Researcher: The target is a DUF2147 domain-containing protein from Rhodobacterales, and the binder is a 63-residue minibinder.

Target sequence: MKRIVLSAIAVLGMAGMASADPIEGTWQTQPDDGRVGHIQIAPCGGGYCGTLVRSFDTSGAVVQTGNEGSQIVRQMSPTGGGNYTGKVFRPSNGKVYNGKAAVSGNSMKLSGCVAGGLLCSSQTWQRVN

Starting design: QRKSKAGFIVDVPQDATIEEIEAAMAENQRLRRENAGDPGFEEFYQIGWSMLEELLARKRAEQ

The two are predicted to dock like this:
């Protein structure tokens, strides 16, 4: 048998490559206690999860905080319009909070909420990649 | 919304009911006590309390 239509296979492959979700990628956190982190966000179980992969001090030097490998962003699911809901983990106290994310281009507003969603704290994260 | 000295933003929904605000104020006090001694949480709960107080006063004046 001659080769099956390889040009059709290549076309199908291109369709798959164009579908990355806007939340995916590596994000730099807002400074906290003289440190920033890189959070790598990728698909996980029907949503998106983010892992702290590297931390930096105020001079830009790589540091070991003991929290590298922690899943900071958990199960963020799209709600439309660049918005997501899920959970966020704070390594300093080991607690999980209701979370929201709003992605607009190279910026993300990441929020953690308490008191039934009435009291929220948010930061702006910047896309690295 | 209100910006902390540490640079995070504190937010409260302006359409909350008086009952929801009062419950959030009680929960704010509980969480502040639970997290006593953490300077980052102290500022968050102080700002949150102030914002909830202002919103409660406004909602009561609208009745």
């Amino acid at each position: 048998m001659k080769r099956i239509v390889l040009s059709a296979i290549a076309v199908l492959g291109m369709a798959g490559m164009a579908s990355a979700d806007p939340i995916e990628g590596t994000w730099q956190t807002q400074p906290d206690d003289g440190r920033v982190g890189h959070i790598q966000i990728a698909p996980c179980g029907g949503g998106y999860c983010g892992t702290l992969v590297r931390s930096f001090d105020t001079s830009g030097a790589v540091v070991q905080t003991g929290n590298e490998g922690s899943q900071i962003v958990r199960q963020m699911s799209p709600t439309g319009g660049g918005n997501y809901t899920g959970k966020v983990f704070r390594p300093s106290n080991g607690k999980v909070y209701n979370g929201k994310a709003a992605v607009s281009g190279n910026s993300m507003k990441l929020s953690g909420c308490v008191a039934g969603g009435l009291l929220c704290s948010s930061q702006t994260w910047q896309r690295v990649n | 919304q209100r910006k902390s000295k540490a640079g995070f933003i504190v937010d409260v929904p302006q359409d909350a009911t008086i009952e929801e605000i009062e419950a959030a104020m009680a929960e704010n006090q509980r969480l502040r006590r639970e997290n006593a001694g953490d300077p980052g949480f102290e500022e968050f709960y102080q700002i949150g309390w102030s914002m909830l107080e202002e919103l409660l006063a406004r909602k009561r004046a609208e009745q």

How does the binder sit?

Modeller: Structures and outcomes here are all computed, not measured, and come from comparing predicted interfaces. The binder's second strand pairs with a target strand, Ile9 and Asp11 making backbone hydrogen bonds to the target's Ser122 and Cys120. Binder Pro13, Ala24, Glu27 and Leu31 cover the target's Leu118, Ala115 and Val114. In the binder's second helix, Phe41 lies against target Arg90, Asn93 and Tyr97, and Phe44 against Val114 and Leu119 through Ser121. Binder Asp11 and Asp38 form salt bridges with target Lys109 and Arg90, respectively.

Researcher: What happens with Ile9Leu in the binder's strand and Glu27Lys in its first helix?

Modeller: Predicted affinity falls sharply. Ile9 pairs with the target's Ser122 and Glu27 rests on its Ala115, but the variant cannot be placed reliably. Leucine favors strands less than isoleucine, and lysine reverses a charge; either might matter.

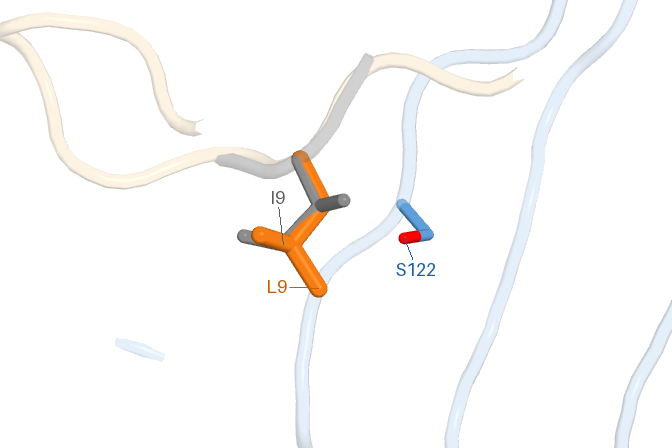
Ile9Leu near target Ser122, with the old side chain gray, the new one orange and target residues blue. These views use one predicted model apiece and draw its polar contacts as dashes; the discussion ignores those that don't recur across predictions.

Researcher: And Asp11Tyr in the strand, with Glu27Ala?

Modeller: Computed binding goes down. Tyr11 keeps the backbone bond to target Cys120 and adds a hydrogen bond to Ser111, but gives up the salt bridge with Lys109. Ala27 still meets the target's Ala115, so the lost charge pair is a plausible cause.

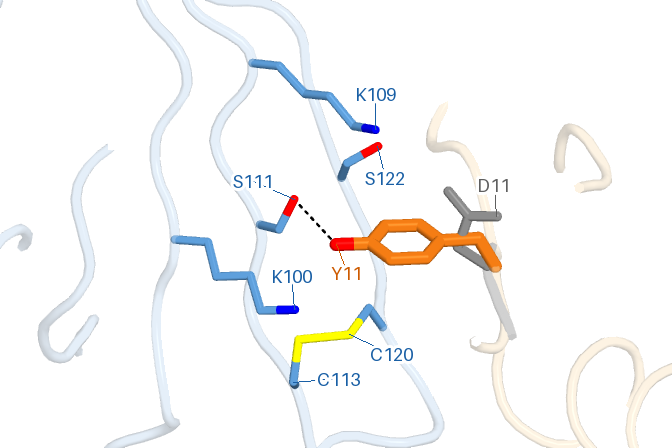
Asp11Tyr among target Lys109, Ser111 and Cys120.

Researcher: What about Phe8Leu in the strand and Glu34Val in the first helix?

Modeller: The pair is predicted to be very harmful, leaving no dependable binding position. Phe8 only grazes the target's Gln30, Ser121 and Ser122, and Glu34 its Lys95, so the old contacts hardly explain it.

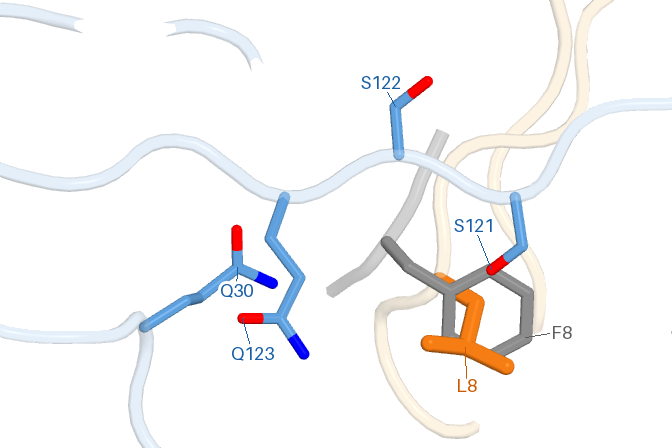
Phe8Leu beside target Gln30, Ser121 and Ser122.

Researcher: How does Val12Leu in the strand fare with Asp38Tyr in the loop between the helices?

Modeller: It is expected to reduce affinity greatly, and the placement becomes uncertain. Val12 lightly brushes target Leu118 and Leu119. Tyrosine cannot replace Asp38's salt bridge with target Arg90, which may account for part of the loss.

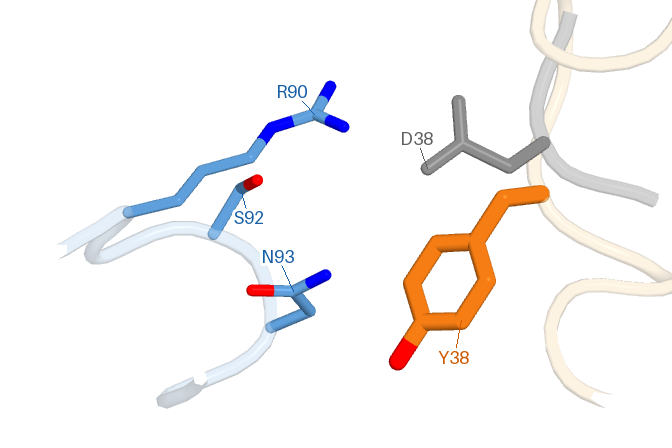
Asp38Tyr near target Arg90, Ser92 and Asn93, with the variant laid onto the earlier design's pose.

Researcher: Suppose Phe8Leu comes with Val10His, both in the strand?

Modeller: Computed binding drops steeply, with no trustworthy complex. Val10, at the edge of target Leu119 and Cys120, has as little direct contact as Phe8. Losing both hydrophobic side chains' original shapes might unsettle the binder's strand.

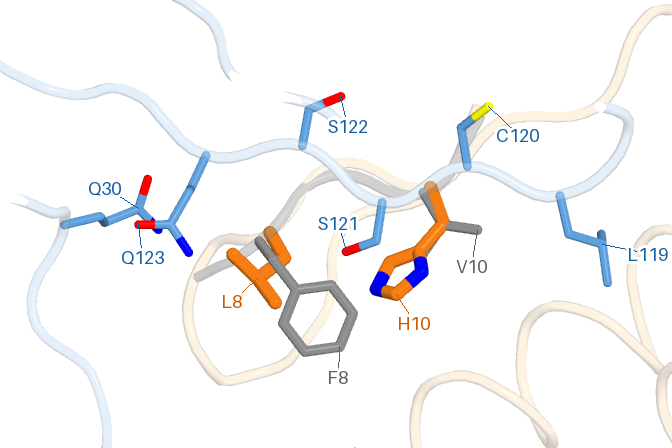
Phe8Leu and Val10His alongside target Gln30 and Leu119 through Gln123.

Researcher: What do Ile9Tyr and Glu34Tyr do?

Modeller: Predicted affinity falls. Tyr9 retains the backbone pairing with target Ser122, and Tyr34, like the glutamate, only skims Lys95. Binder Asp11 gains a hydrogen bond to Ser122, but Asp38 loses its bridge to target Arg90. The rings appear to add little in return.

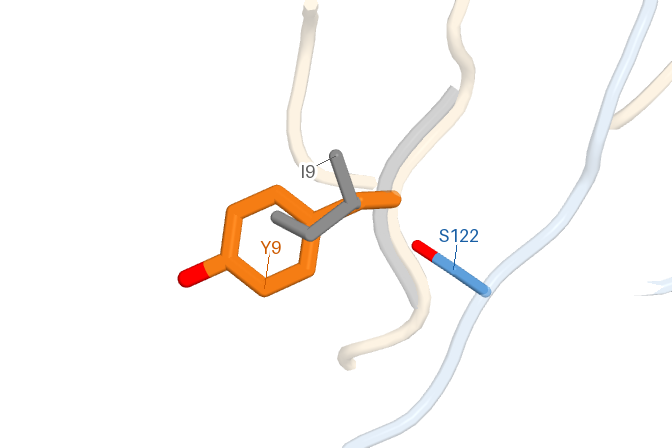
Ile9Tyr next to target Ser122.

Researcher: And Val12Ile with Leu31Ala in the first helix?

Modeller: They are predicted to be strongly harmful, and where the binder sits is unclear. Isoleucine adds just a carbon near target Leu118 and Leu119, while alanine removes most of the side chain covering Val114. I suspect that lost cover, though neither swap is isolated.

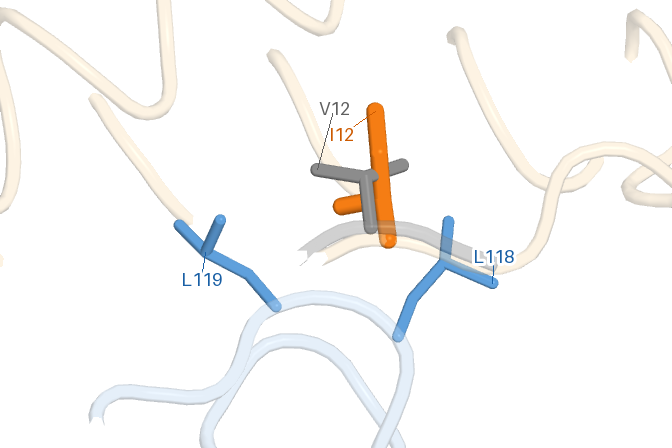
Val12Ile near target Leu118 and Leu119.

Researcher: What about Glu27Ile and Leu31Glu, a helical turn apart?

Modeller: Computed binding goes down. Ile27 and Glu31 still reach the target's Ala115 and Val114, respectively, but a charge now lies against a nonpolar valine, probably a poor match. Binder Asp11 also loses its salt bridge with target Lys109.

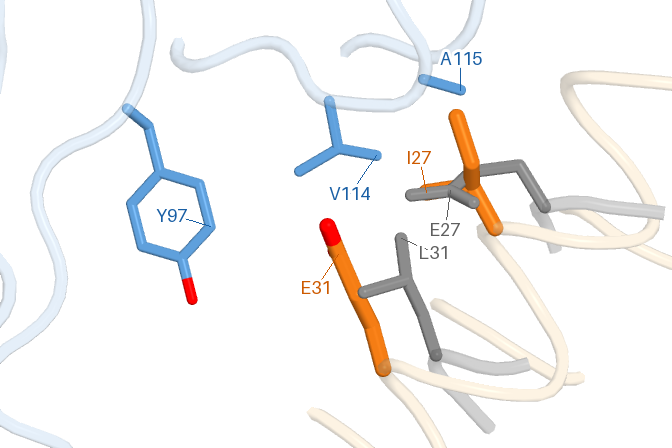
Leu31Glu and Glu27Ile facing target Tyr97, Val114 and Ala115.

Researcher: How does Phe8Ile do with Glu34Tyr?

Modeller: A large fall in affinity is predicted, and no arrangement is convincing. Both original residues make only marginal contact. The earlier variant with Tyr34 kept its place, which casts suspicion on losing Phe8, perhaps a support for the binder's own fold.

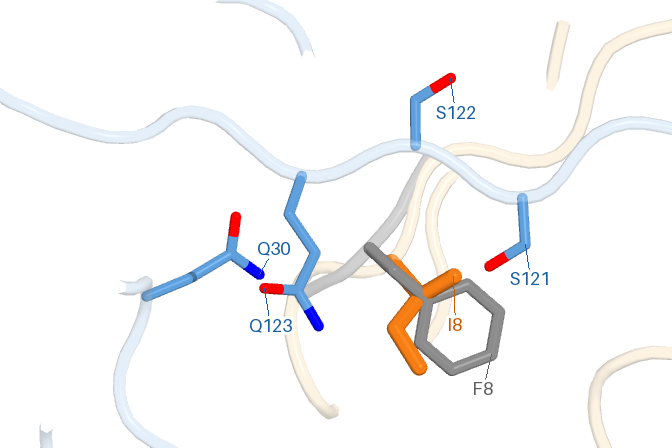
Phe8Ile near target Gln30, Ser121 and Ser122.

Researcher: And Asn28Asp with Leu31His, both in the first helix?

Modeller: These swaps are expected to reduce affinity. His31 keeps contact with target Val114 and hydrogen-bonds to Tyr97, while Asp28, like the asparagine, just brushes Leu119. More polarity beside these hydrophobic residues may cost more than the new bond returns.

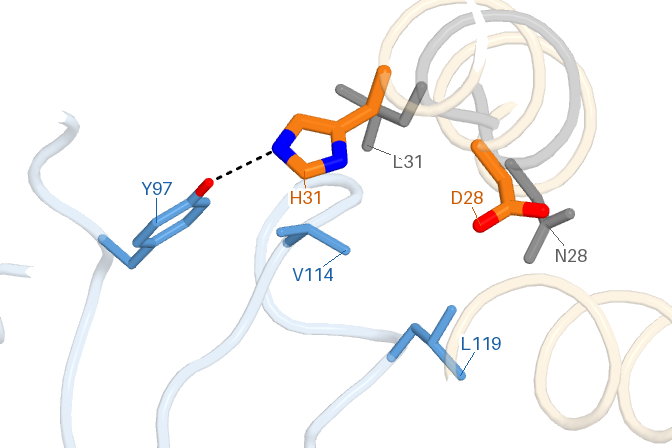
Leu31His and Asn28Asp with target Tyr97, Val114 and Leu119.

Researcher: What if Phe8Leu is paired with Val10Trp?

Modeller: Predicted affinity plunges, and the binder has no well-defined position. Tryptophan is far bulkier than the valine bordering target Leu119 and Cys120, so crowding is possible, but its effect cannot be separated from that of Leu8.

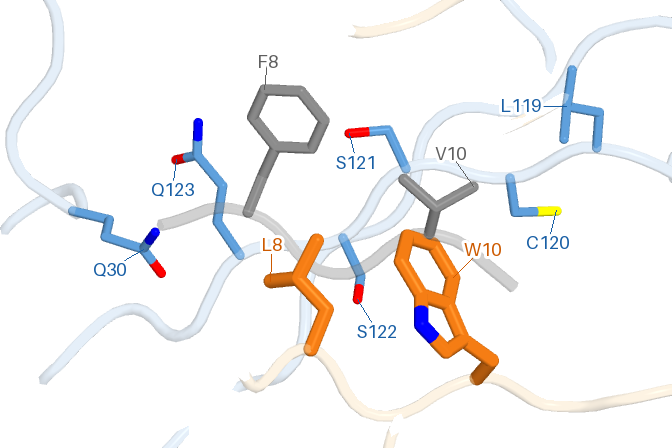
Val10Trp and Phe8Leu by target Gln30 and Leu119 through Gln123, with the variant laid onto the earlier design's pose.

Researcher: What comes of Glu34Ser and Asp38Gln?

Modeller: The combination is predicted to be harmful. Glu34's faint contact with target Lys95 and Asp38's bridge to Arg90 disappear, and neither replacement finds a lasting partner. Removing acids opposite these basic residues probably weakens the attraction. The starting design remains the best design so far.

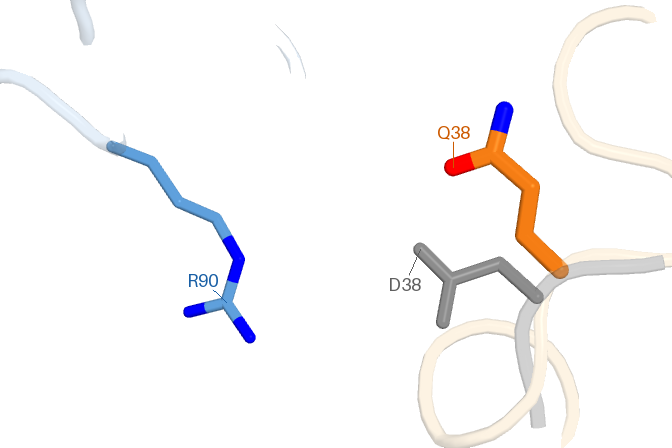
Asp38Gln opposite target Arg90.

Researcher: And Asn35Asp in the first helix, with Gly40Lys in the second?

Modeller: Predicted affinity rises. Asn35 only skirts target Asn93 and Lys95, whereas Asp35 forms a salt bridge with Lys95. Gly40 has no stable contact, but Lys40 reaches the target's acidic loop at Asp32 and Asp33. Together these matched charges seem to outweigh the loss of binder Asp38's bridge to Arg90. Both swaps carry forward in the best design so far.

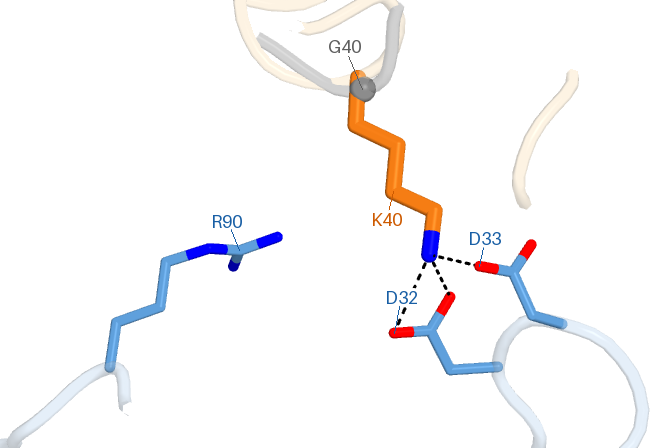
Gly40Lys with target Asp32, Asp33 and Arg90.

Researcher: From there, what do Phe8Leu and Lys40Tyr do?

Modeller: Computed binding goes down a long way. Leu8 settles against target Ser121, and Tyr40 hydrogen-bonds to the same serine, but the charge pairing with Asp32 and Asp33 is gone. That likely hurts, although every variant lacking Phe8 also shows a large predicted loss.

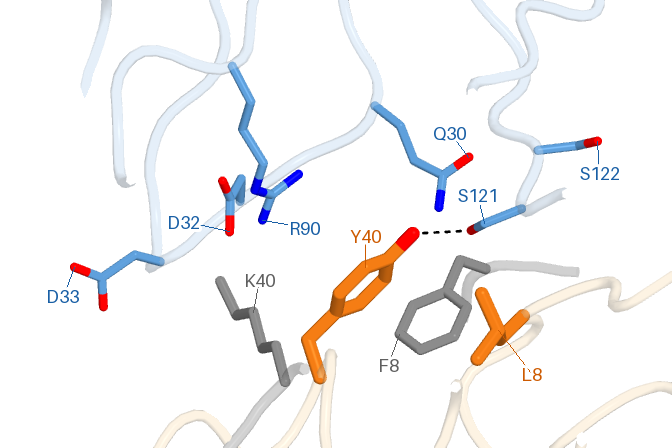
Lys40Tyr and Phe8Leu near target Asp32, Asp33 and Ser121.

Researcher: What about Val10Leu, with Ala16Val in the loop after the strand?

Modeller: They are expected to reduce affinity substantially. Leu10 loses valine's light contact with target Leu119 and Cys120, and Val16 only grazes Leu118, where alanine fits snugly. Binder Asn28 and Leu52 gain contact with Leu119, so the larger side chains may shift the fit.

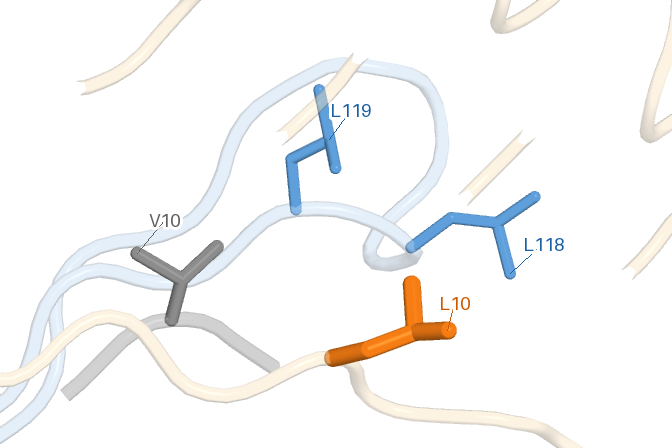
Val10Leu near target Leu118 and Leu119, with the old binder laid onto the new pose.

Researcher: How about Pro13Arg in that loop and Gly48Ser in the second helix?

Modeller: Computed binding goes up sharply. Arg13 still lies against target Leu118 and adds a backbone hydrogen bond to it. Unlike proline, arginine has a backbone NH to donate, so it may extend the strand pairing. Ser48 nestles against Leu119, which glycine hardly reaches. Binder Val12 closes on both leucines and Leu52 on Leu119, though Phe41 leaves target Tyr97. The swaps share the credit, and this becomes the best design so far.

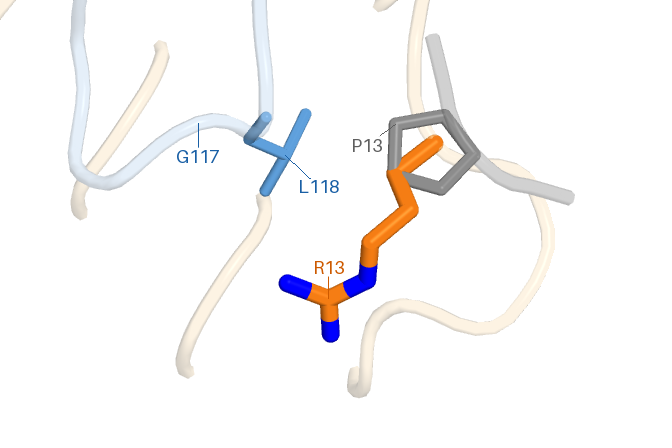
Pro13Arg beside target Gly117 and Leu118.

Researcher: And Ala36Glu in the loop between the helices, with Phe41Leu?

Modeller: The pair is predicted to be helpful. Position 36 makes no persistent contact before or after. Leu41 stays against target Arg90 but lets go of Asn93, and binder Val12 slips off Leu118. Asp38 regains its bridge to Arg90, perhaps because leucine leaves more room, or because Glu36 adds negative charge nearby. Both swaps join the best design so far.

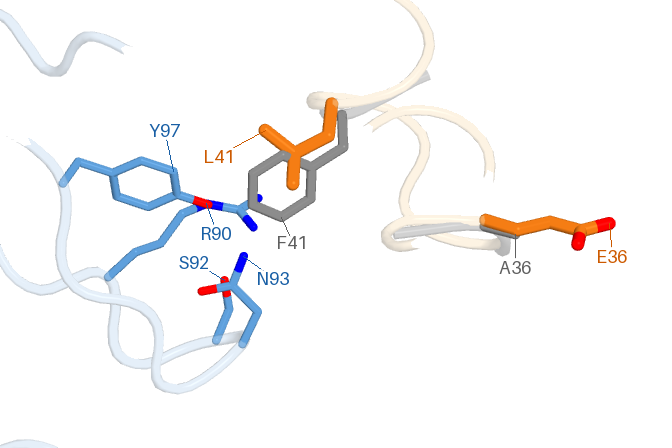
Phe41Leu and Ala36Glu near target Arg90, Ser92, Asn93 and Tyr97.

Researcher: What happens with Ala24Val in the first helix and Asp38Asn?

Modeller: Predicted affinity falls. Val24 spreads from target Leu118 to Ala115 and Leu119, and Asn38 trades the Arg90 salt bridge for hydrogen bonding to Ser92. Binder Asp35 and Leu41 gain contact with target Asn93, but Asp11 loses Lys109, Val12 loses Leu119 and Glu27 loses Ala115. The new contacts apparently do not repay those displaced.

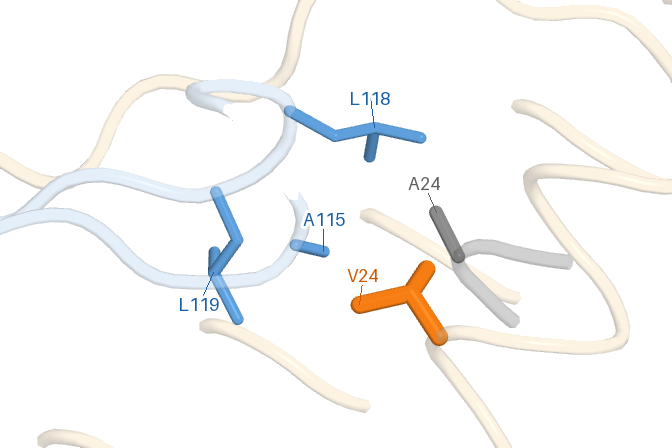
Ala24Val against target Ala115, Leu118 and Leu119.

Researcher: Which design comes out best overall?

Modeller: The one carrying Pro13Arg, Asn35Asp, Ala36Glu, Gly40Lys, Phe41Leu and Gly48Ser. Its interface is confidently modelled, and its predicted binding is far stronger than the starting design's.

Final design: QRKSKAGFIVDVRQDATIEEIEAAMAENQRLRREDEGDPKLEEFYQISWSMLEELLARKRAEQ

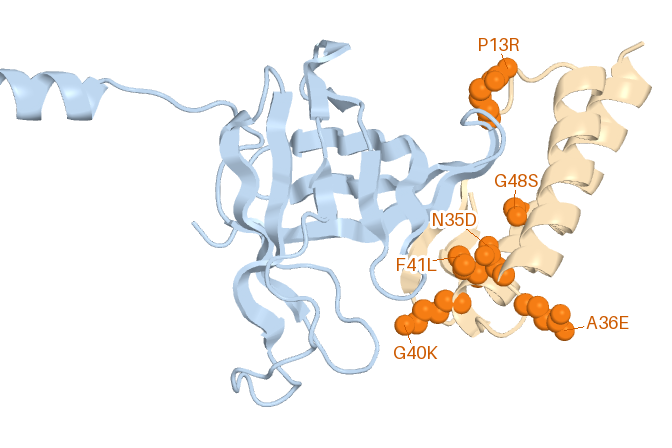
The whole final complex, with the target pale blue, the binder pale orange and side chains that differ from the start as orange spheres.

Researcher: So what does this target want from a binder?

Modeller: The predictions favor backbone pairing from binder positions 9, 11 and 13 to target Ser122, Cys120 and Leu118, with a backbone NH available at 13. They favor close cover of the target's hydrophobic patch: Leu31 and Phe44 on Val114, small alanines at 16 and 24 on Leu118, and Val12, Phe44, Ser48 and Leu52 around Leu119.

Around that patch, they favor complementary charges: binder Asp11 for target Lys109, Glu34 and Asp35 for Lys95, Asp38 with Leu41 alongside for Arg90, and Lys40 for Asp32 and Asp33.

Since the swaps all come in pairs, single-position advice is inferred. With that caveat, the predictions argue against replacing Phe8, enlarging Val10, Ala16 or Ala24, making Leu31 small or polar, and trading salt bridges for neutral hydrogen bonds.